# Nanobody design against a Brevundimonas GIY-YIG nuclease family protein

The target was a GIY-YIG nuclease family protein, or possibly one domain of it, from an unclassified Brevundimonas.

Target sequence: MKTNEMRLHGDKALTEWEPLWVRVPDGLKEYQPDLRYKVGLYRVLLNGIVMAIGTGTDKGGGMAKRLSDFIRASWSGRNHYVGRQIYENRDRLVVEVLIVGSDSDARKVARGLKRPMVHHHRPEWTVPSLRPQKAKARQKRPARPYDGVFPTIAHAPVHTAA

Starting nanobody, 124 residues: QVQLVESGGGLVQAGGSLRLSCAASERTLSTSTMGWFRQAPGKEREFVAAIRGSGGSTDYADSVKGRFTISRDNNKNTISLQMNSLKPEDTAVYYCAAGGILAIFPDEREYDHWGQGTQVTVSS

Predicted starting complex, target first:
Amino acid sequence: MKTNEMRLHGDKALTEWEPLWVRVPDGLKEYQPDLRYKVGLYRVLLNGIVMAIGTGTDKGGGMAKRLSDFIRASWSGRNHYVGRQIYENRDRLVVEVLIVGSDSDARKVARGLKRPMVHHHRPEWTVPSLRPQKAKARQKRPARPYDGVFPTIAHAPVHTAA
Amino acid sequence: QVQLVESGGGLVQAGGSLRLSCAASERTLSTSTMGWFRQAPGKEREFVAAIRGSGGSTDYADSVKGRFTISRDNNKNTISLQMNSLKPEDTAVYYCAAGGILAIFPDEREYDHWGQGTQVTVSS
Repeated sequence: MKTNEMRLHGDKALTEWEPLWVRVPDGLKEYQPDLRYKVGLYRVLLNGIVMAIGTGTDKGGGMAKRLSDFIRASWSGRNHYVGRQIYENRDRLVVEVLIVGSDSDARKVARGLKRPMVHHHRPEWTVPSLRPQKAKARQKRPARPYDGVFPTIAHAPVHTAA
Repeated sequence: QVQLVESGGGLVQAGGSLRLSCAASERTLSTSTMGWFRQAPGKEREFVAAIRGSGGSTDYADSVKGRFTISRDNNKNTISLQMNSLKPEDTAVYYCAAGGILAIFPDEREYDHWGQGTQVTVSS
């Protein structure tokens, strides 16, 4: 009987992909030109705990564009619950990437890897059922990036002290 | 200027083992991704194995998985390739290469520095 762990994503099973995560030094402090056109997954860790996993598959800028979106003072990054959590905690997060490649086949593999990785790690910010109840209940359009609507002070994300 | 020098090549019978080494001339490639590529006569150069500087994660071409092991010694500024259960198909010139921290392992274009190569010949 086969399990999801034995399923291949590209040329590797999930257990073979997992050790290939690599830390991006200062990954949320400045633009990362070495990640331009590279595609794969990103993850962010707070105190060693994986908090979010997503794709970096943009055709124009790849992973570099995705990570830079989290640190810009743009409305699109802060209208999304995960984006707001990453932005507000960016000084305390470690960023890692799983680099799959740089072409359309790599984008396809990366998109297929996200769900198994989310199931494996259960990151609090990415799994909607693990979010604070107020943040989940208040989301009008989870993907609408910059319509100008921000959560009110009553819906603010949990703040953490240094 | 980074110089990479391979050693440990030679002639070996099928089923035998060899250990290749690659020494870097400059003090620190400790954060660089380093790897081994090979080229048989009349064929394209192909990826063999690579290792990250940070975290030490590795990857291998399917044709060598389970037989070859890449390792890194940052104190000696070297990487090595332990090659076991060698086959005639492993005959090639083996090149050491170094690239950036985030290099895509099998992509030759990610590697800025290359050694001159060392011959490995596996007789049947």

The site combined the target's helical Leu20 and Leu35, strand residues Ile99 and Gly101, and loop residues Lys12, Val22 and Lys38, offering hydrophobic surface alongside positive charges. The nanobody met it mainly through CDR2 and CDR3. Numbering runs sequentially along each chain, without an antibody scheme.

All structures and outcomes here were computed, so each verdict reflects a modelled interface and not a laboratory measurement. Each trial was compared with the parent, the best design up to that point.

## Trial 1: R52H and S57T

Together, these CDR2 swaps were predicted to impair binding severely. The parent's Arg52 had packed against target Val22, and its Ser57 against target Leu20. The variant had no reliable pose, and the effects of the shorter histidine and branched threonine could not be separated.

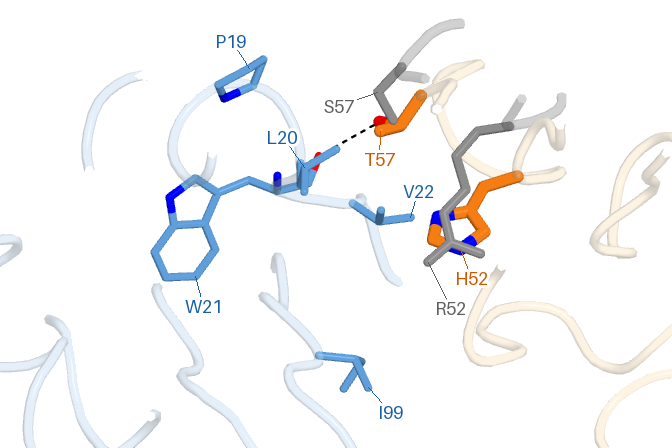
R52H and S57T near target Leu20, Val22 and Ile99, with old side chains gray, new ones orange and target residues blue. Throughout, dashed lines are the polar contacts of just the one model drawn; a bond that most other predictions lack is treated as absent in the text.

## Trial 2: R52F

R52F alone caused a large drop in predicted binding. Phenylalanine might seem a natural partner for target Val22, yet no dependable pose emerged. Arginine's flexible stem may have fitted where a rigid ring could not, or its charge may have mattered.

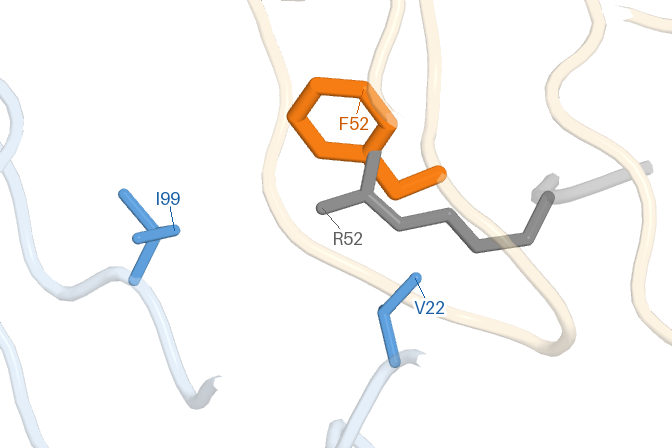
R52F beside target Val22 and Ile99.

## Trial 3: L102G and E110L

This CDR3 pair was predicted to impair binding sharply. The binder's Leu102 had packed against target Val22, Leu35 and Ile99, with a backbone hydrogen bond to Lys38, while its Glu110 formed a salt bridge to the same lysine. The swaps removed both a hydrophobic side chain and a complementary charge, and either could have left the pose uncertain.

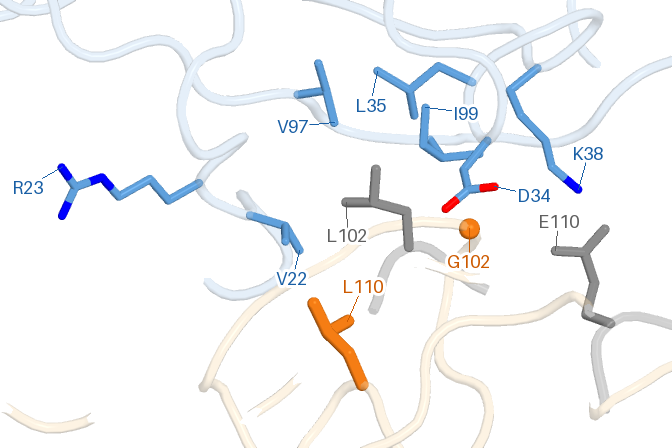
L102G and E110L with target Val22, Leu35, Lys38 and Ile99.

## Trial 4: A103F and F105Y

Predicted binding fell steeply with A103F and F105Y. In CDR3, Ala103 had only grazed target Lys38, and Phe105 target Leu20. The added bulk may have disturbed the loop, but the variant could not be placed reliably, and neither swap could be singled out.

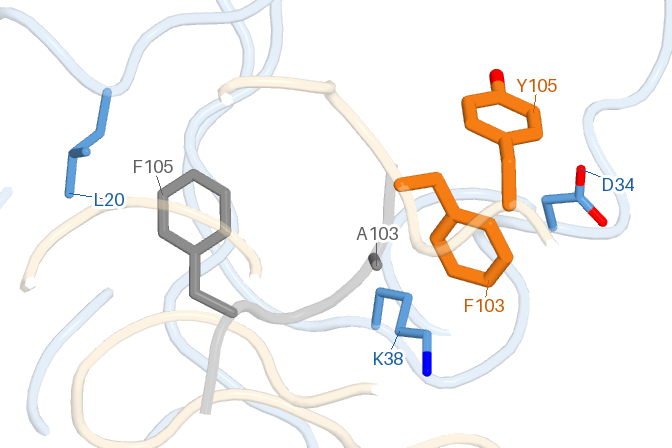
A103F and F105Y near target Leu20, Asp34 and Lys38.

## Trial 5: R109Y

R109Y was predicted to impair binding greatly. Arg109 in CDR3 had made only marginal contact with target Ser102, which did not explain why the variant lacked a credible pose.

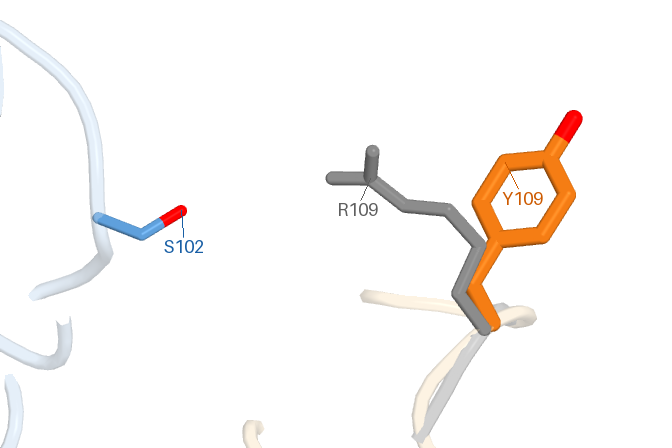
R109Y near target Ser102, with the variant laid onto the parent's pose.

## Trial 6: I104T

A large predicted loss followed I104T. Ile104 in CDR3 had rested against target Lys38 and Gly101, and the variant found no convincing placement. Threonine keeps the branching but is smaller and more polar, so it probably covered the lysine's stem and the glycine less well.

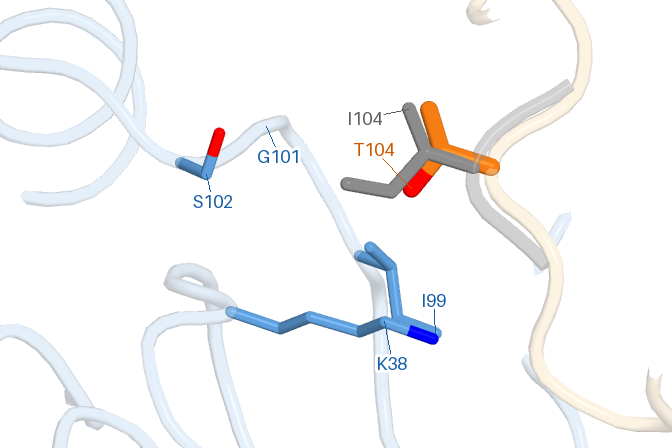
I104T near target Lys38, Ile99 and Gly101, with the variant laid onto the parent's pose.

## Trial 7: L102Q

L102Q was also predicted to impair binding heavily, leaving the pose unresolved. Glutamine put a polar amide where leucine had met target Val22, Leu35 and Ile99, a patch that presumably offered little compensation for burying it.

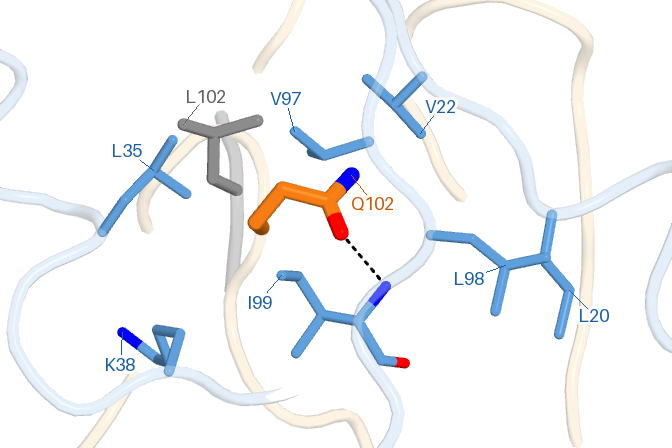
L102Q among target Val22, Leu35, Val97 and Ile99.

## Trial 8: D59T and L102Y

D59T and L102Y were predicted to improve binding, and this variant became the parent. The binder's Tyr102 kept target Val22 and Leu35 and reached Asp34 and Val97, giving up leucine's Ile99 contact and the backbone bond to Lys38. In CDR2, Thr59 only brushed target Lys12, where Asp59 had formed a salt bridge.

Elsewhere, the binder's Phe105 settled against target Leu20, Arg52 eased away from Val22, and framework Asp62 no longer sat near the like-charged target Asp11. The ring's broad hydrophobic face plausibly helped, but neither swap was tested alone.

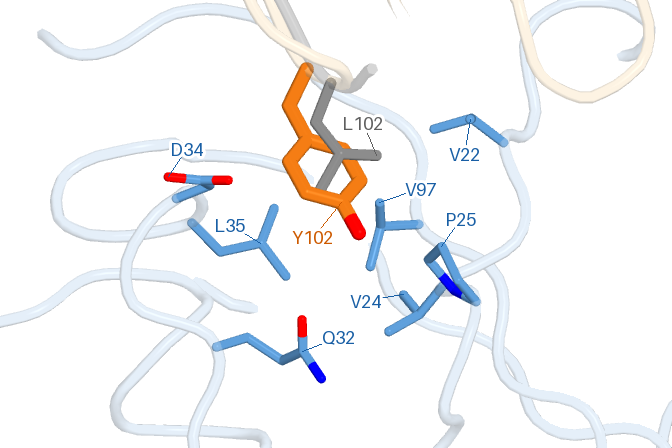
L102Y with target Val22, Asp34, Leu35 and Val97.

## Trial 9: I104F

Against the new parent, I104F was predicted to impair binding substantially. The ring kept target Gly101 but traded Lys38 for Val100, and the binder's Ser57 lost its packing on target Leu20. The larger side chain may have shifted how the nanobody sat.

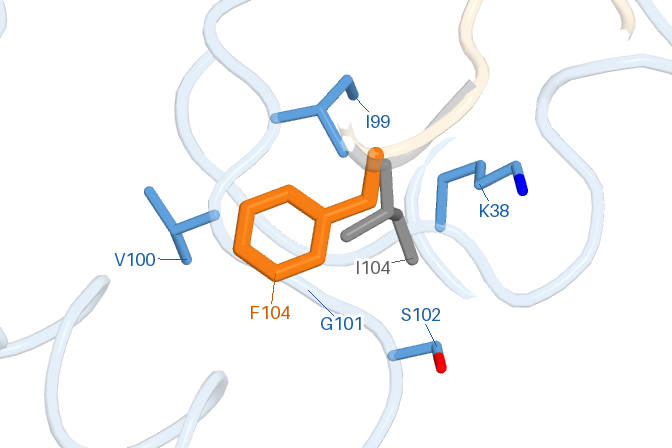
I104F beside target Lys38, Val100 and Gly101.

## Trial 10: I104T

Retried on this parent, I104T again weakened predicted binding drastically and gave no trustworthy pose. Since a smaller polar residue and a larger hydrophobic one had both lost, isoleucine's fit against target Lys38 and Gly101 seemed to depend on shape as well as hydrophobicity.

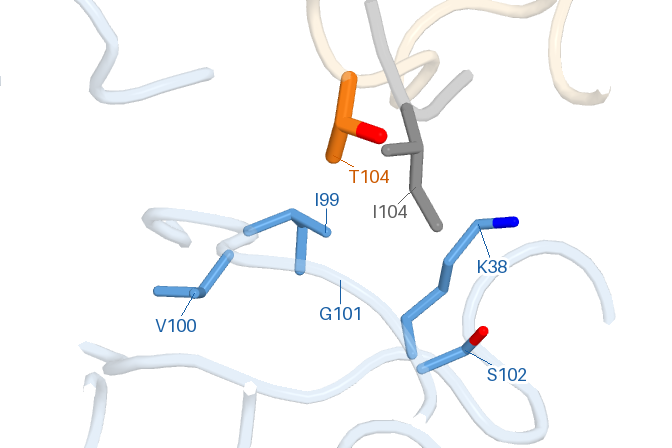
I104T beside target Lys38, Ile99 and Gly101.

## Trial 11: Y102W

Y102W was predicted to impair binding by a wide margin. Tyrosine had fitted among target Val22, Asp34, Leu35 and Val97, whereas the tryptophan variant could not be positioned with confidence. The double ring may have been too wide for that space.

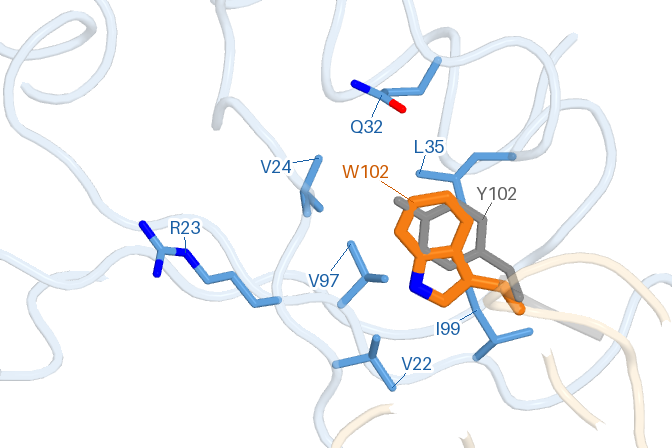
Y102W near target Val22, Val24, Leu35 and Val97.

## Trial 12: R52Y and Y102R

With R52Y and Y102R, predicted binding deteriorated badly, and the pose was uncertain. The parent's Arg52 had only skimmed target Val22 and Ile99, while its Tyr102 packed extensively. Arginine at 102 brought charge to a largely hydrophobic patch, despite target Asp34 nearby, and tyrosine at 52 echoed the earlier ring substitution. Either could have been responsible.

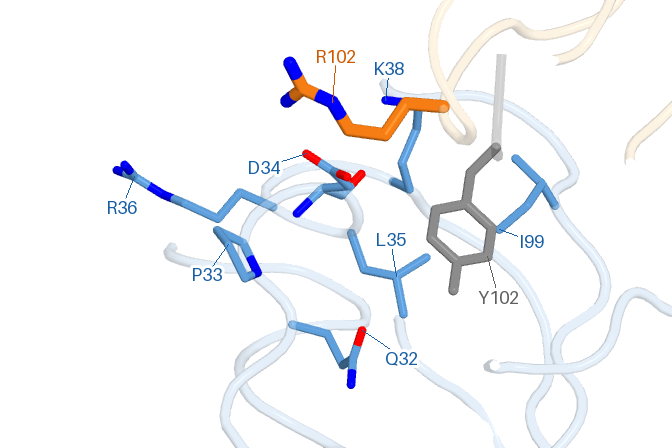
Y102R near target Asp34, Leu35 and Lys38, with the variant laid onto the parent's pose.

## Trial 13: I101P and D112K

These CDR3 swaps were predicted to improve binding, and both were carried forward. The binder's Ile101 had lightly touched target Val22 and Pro25, whereas Pro101 packed against Asp34, and neighbouring Tyr102 gained target Val24. Position 112 made no consistent target contact as either aspartate or lysine. Proline may have stiffened the loop favorably, though the charge reversal could also have contributed.

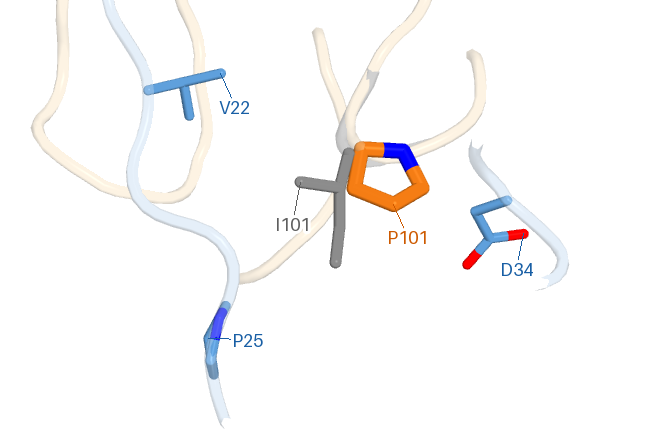
I101P with target Val22, Pro25 and Asp34.

## Trial 14: I104Y and F105Y

The two tyrosines were predicted to impair binding strongly. The binder's Tyr104 left target Lys38 and Gly101 for Trp17, Ile99 and Val100. Its Tyr105 kept target Leu20 and added packing and a hydrogen bond with Lys12. These new contacts did not compensate, and the resemblance to I104F suggested trouble at 104, without clearing F105Y.

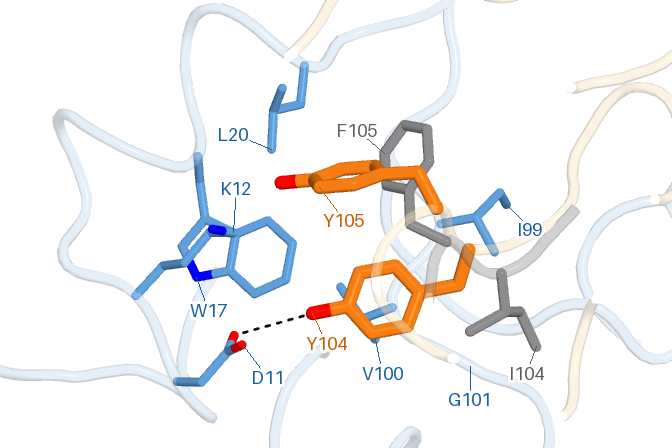
I104Y and F105Y with target Lys12, Trp17, Leu20, Ile99 and Val100.

## Trial 15: S57G

S57G was predicted to improve binding and was kept. Like serine in the parent, glycine made only glancing contact with target Pro19 and Leu20. However, the binder's Thr59 now packed against Leu20, while Pro101 lost its packing on target Asp34. Removing the side chain may have let CDR2 settle more comfortably.

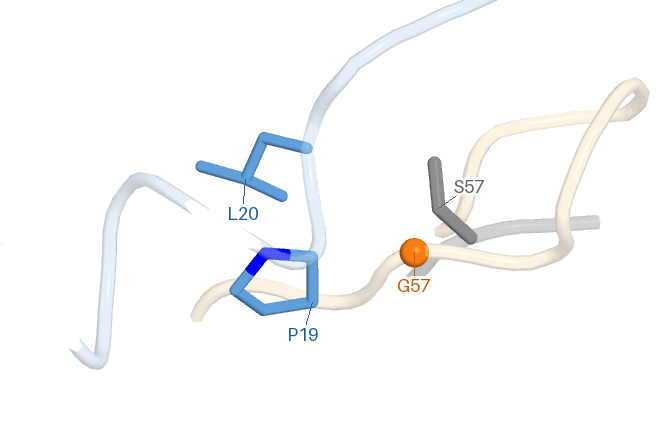
S57G beside target Pro19 and Leu20.

## The best design

The best design carried S57G, D59T, I101P, L102Y and D112K. It was predicted to bind far better than the start, with a confidently modelled interface.

Its sequence: QVQLVESGGGLVQAGGSLRLSCAASERTLSTSTMGWFRQAPGKEREFVAAIRGSGGGTTYADSVKGRFTISRDNNKNTISLQMNSLKPEDTAVYYCAAGGPYAIFPDEREYKHWGQGTQVTVSS

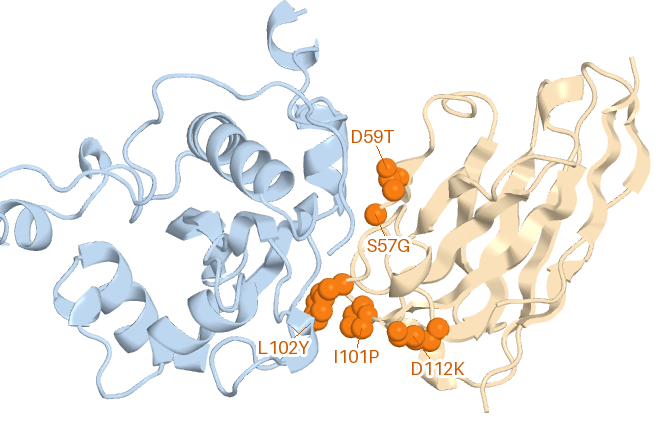
The whole final complex, with the target pale blue, the binder pale orange and side chains that differ from the start as orange spheres.

## What this target wants

The predictions favored a CDR3 built around Tyr102, spanning target Val22, Val24, Asp34, Leu35 and Val97, and a branched, hydrophobic Ile104 against target Lys38 and Gly101. The binder's Phe105 and Thr59 covered target Leu20, and its flexible Arg52 lay against Val22. Salt bridges joined binder Glu110 to target Lys38 and framework Lys65 to target Glu16, though neither was tested in isolation. Glycine was preferred at binder position 57, while Pro101 and Lys112 were supported only as a pair.

On the binder, the predictions argued against glutamine or tryptophan at 102, threonine or phenylalanine at 104, phenylalanine at 52 and tyrosine at 109. Glycine or arginine at 102, tyrosine at 104 or 105, and other rings at 52 lost only in combinations, making them weaker warnings. Overall, the modelled site favored hydrophobic side chains of closely matched size, and extra bulk or new contacts alone did not ensure a gain.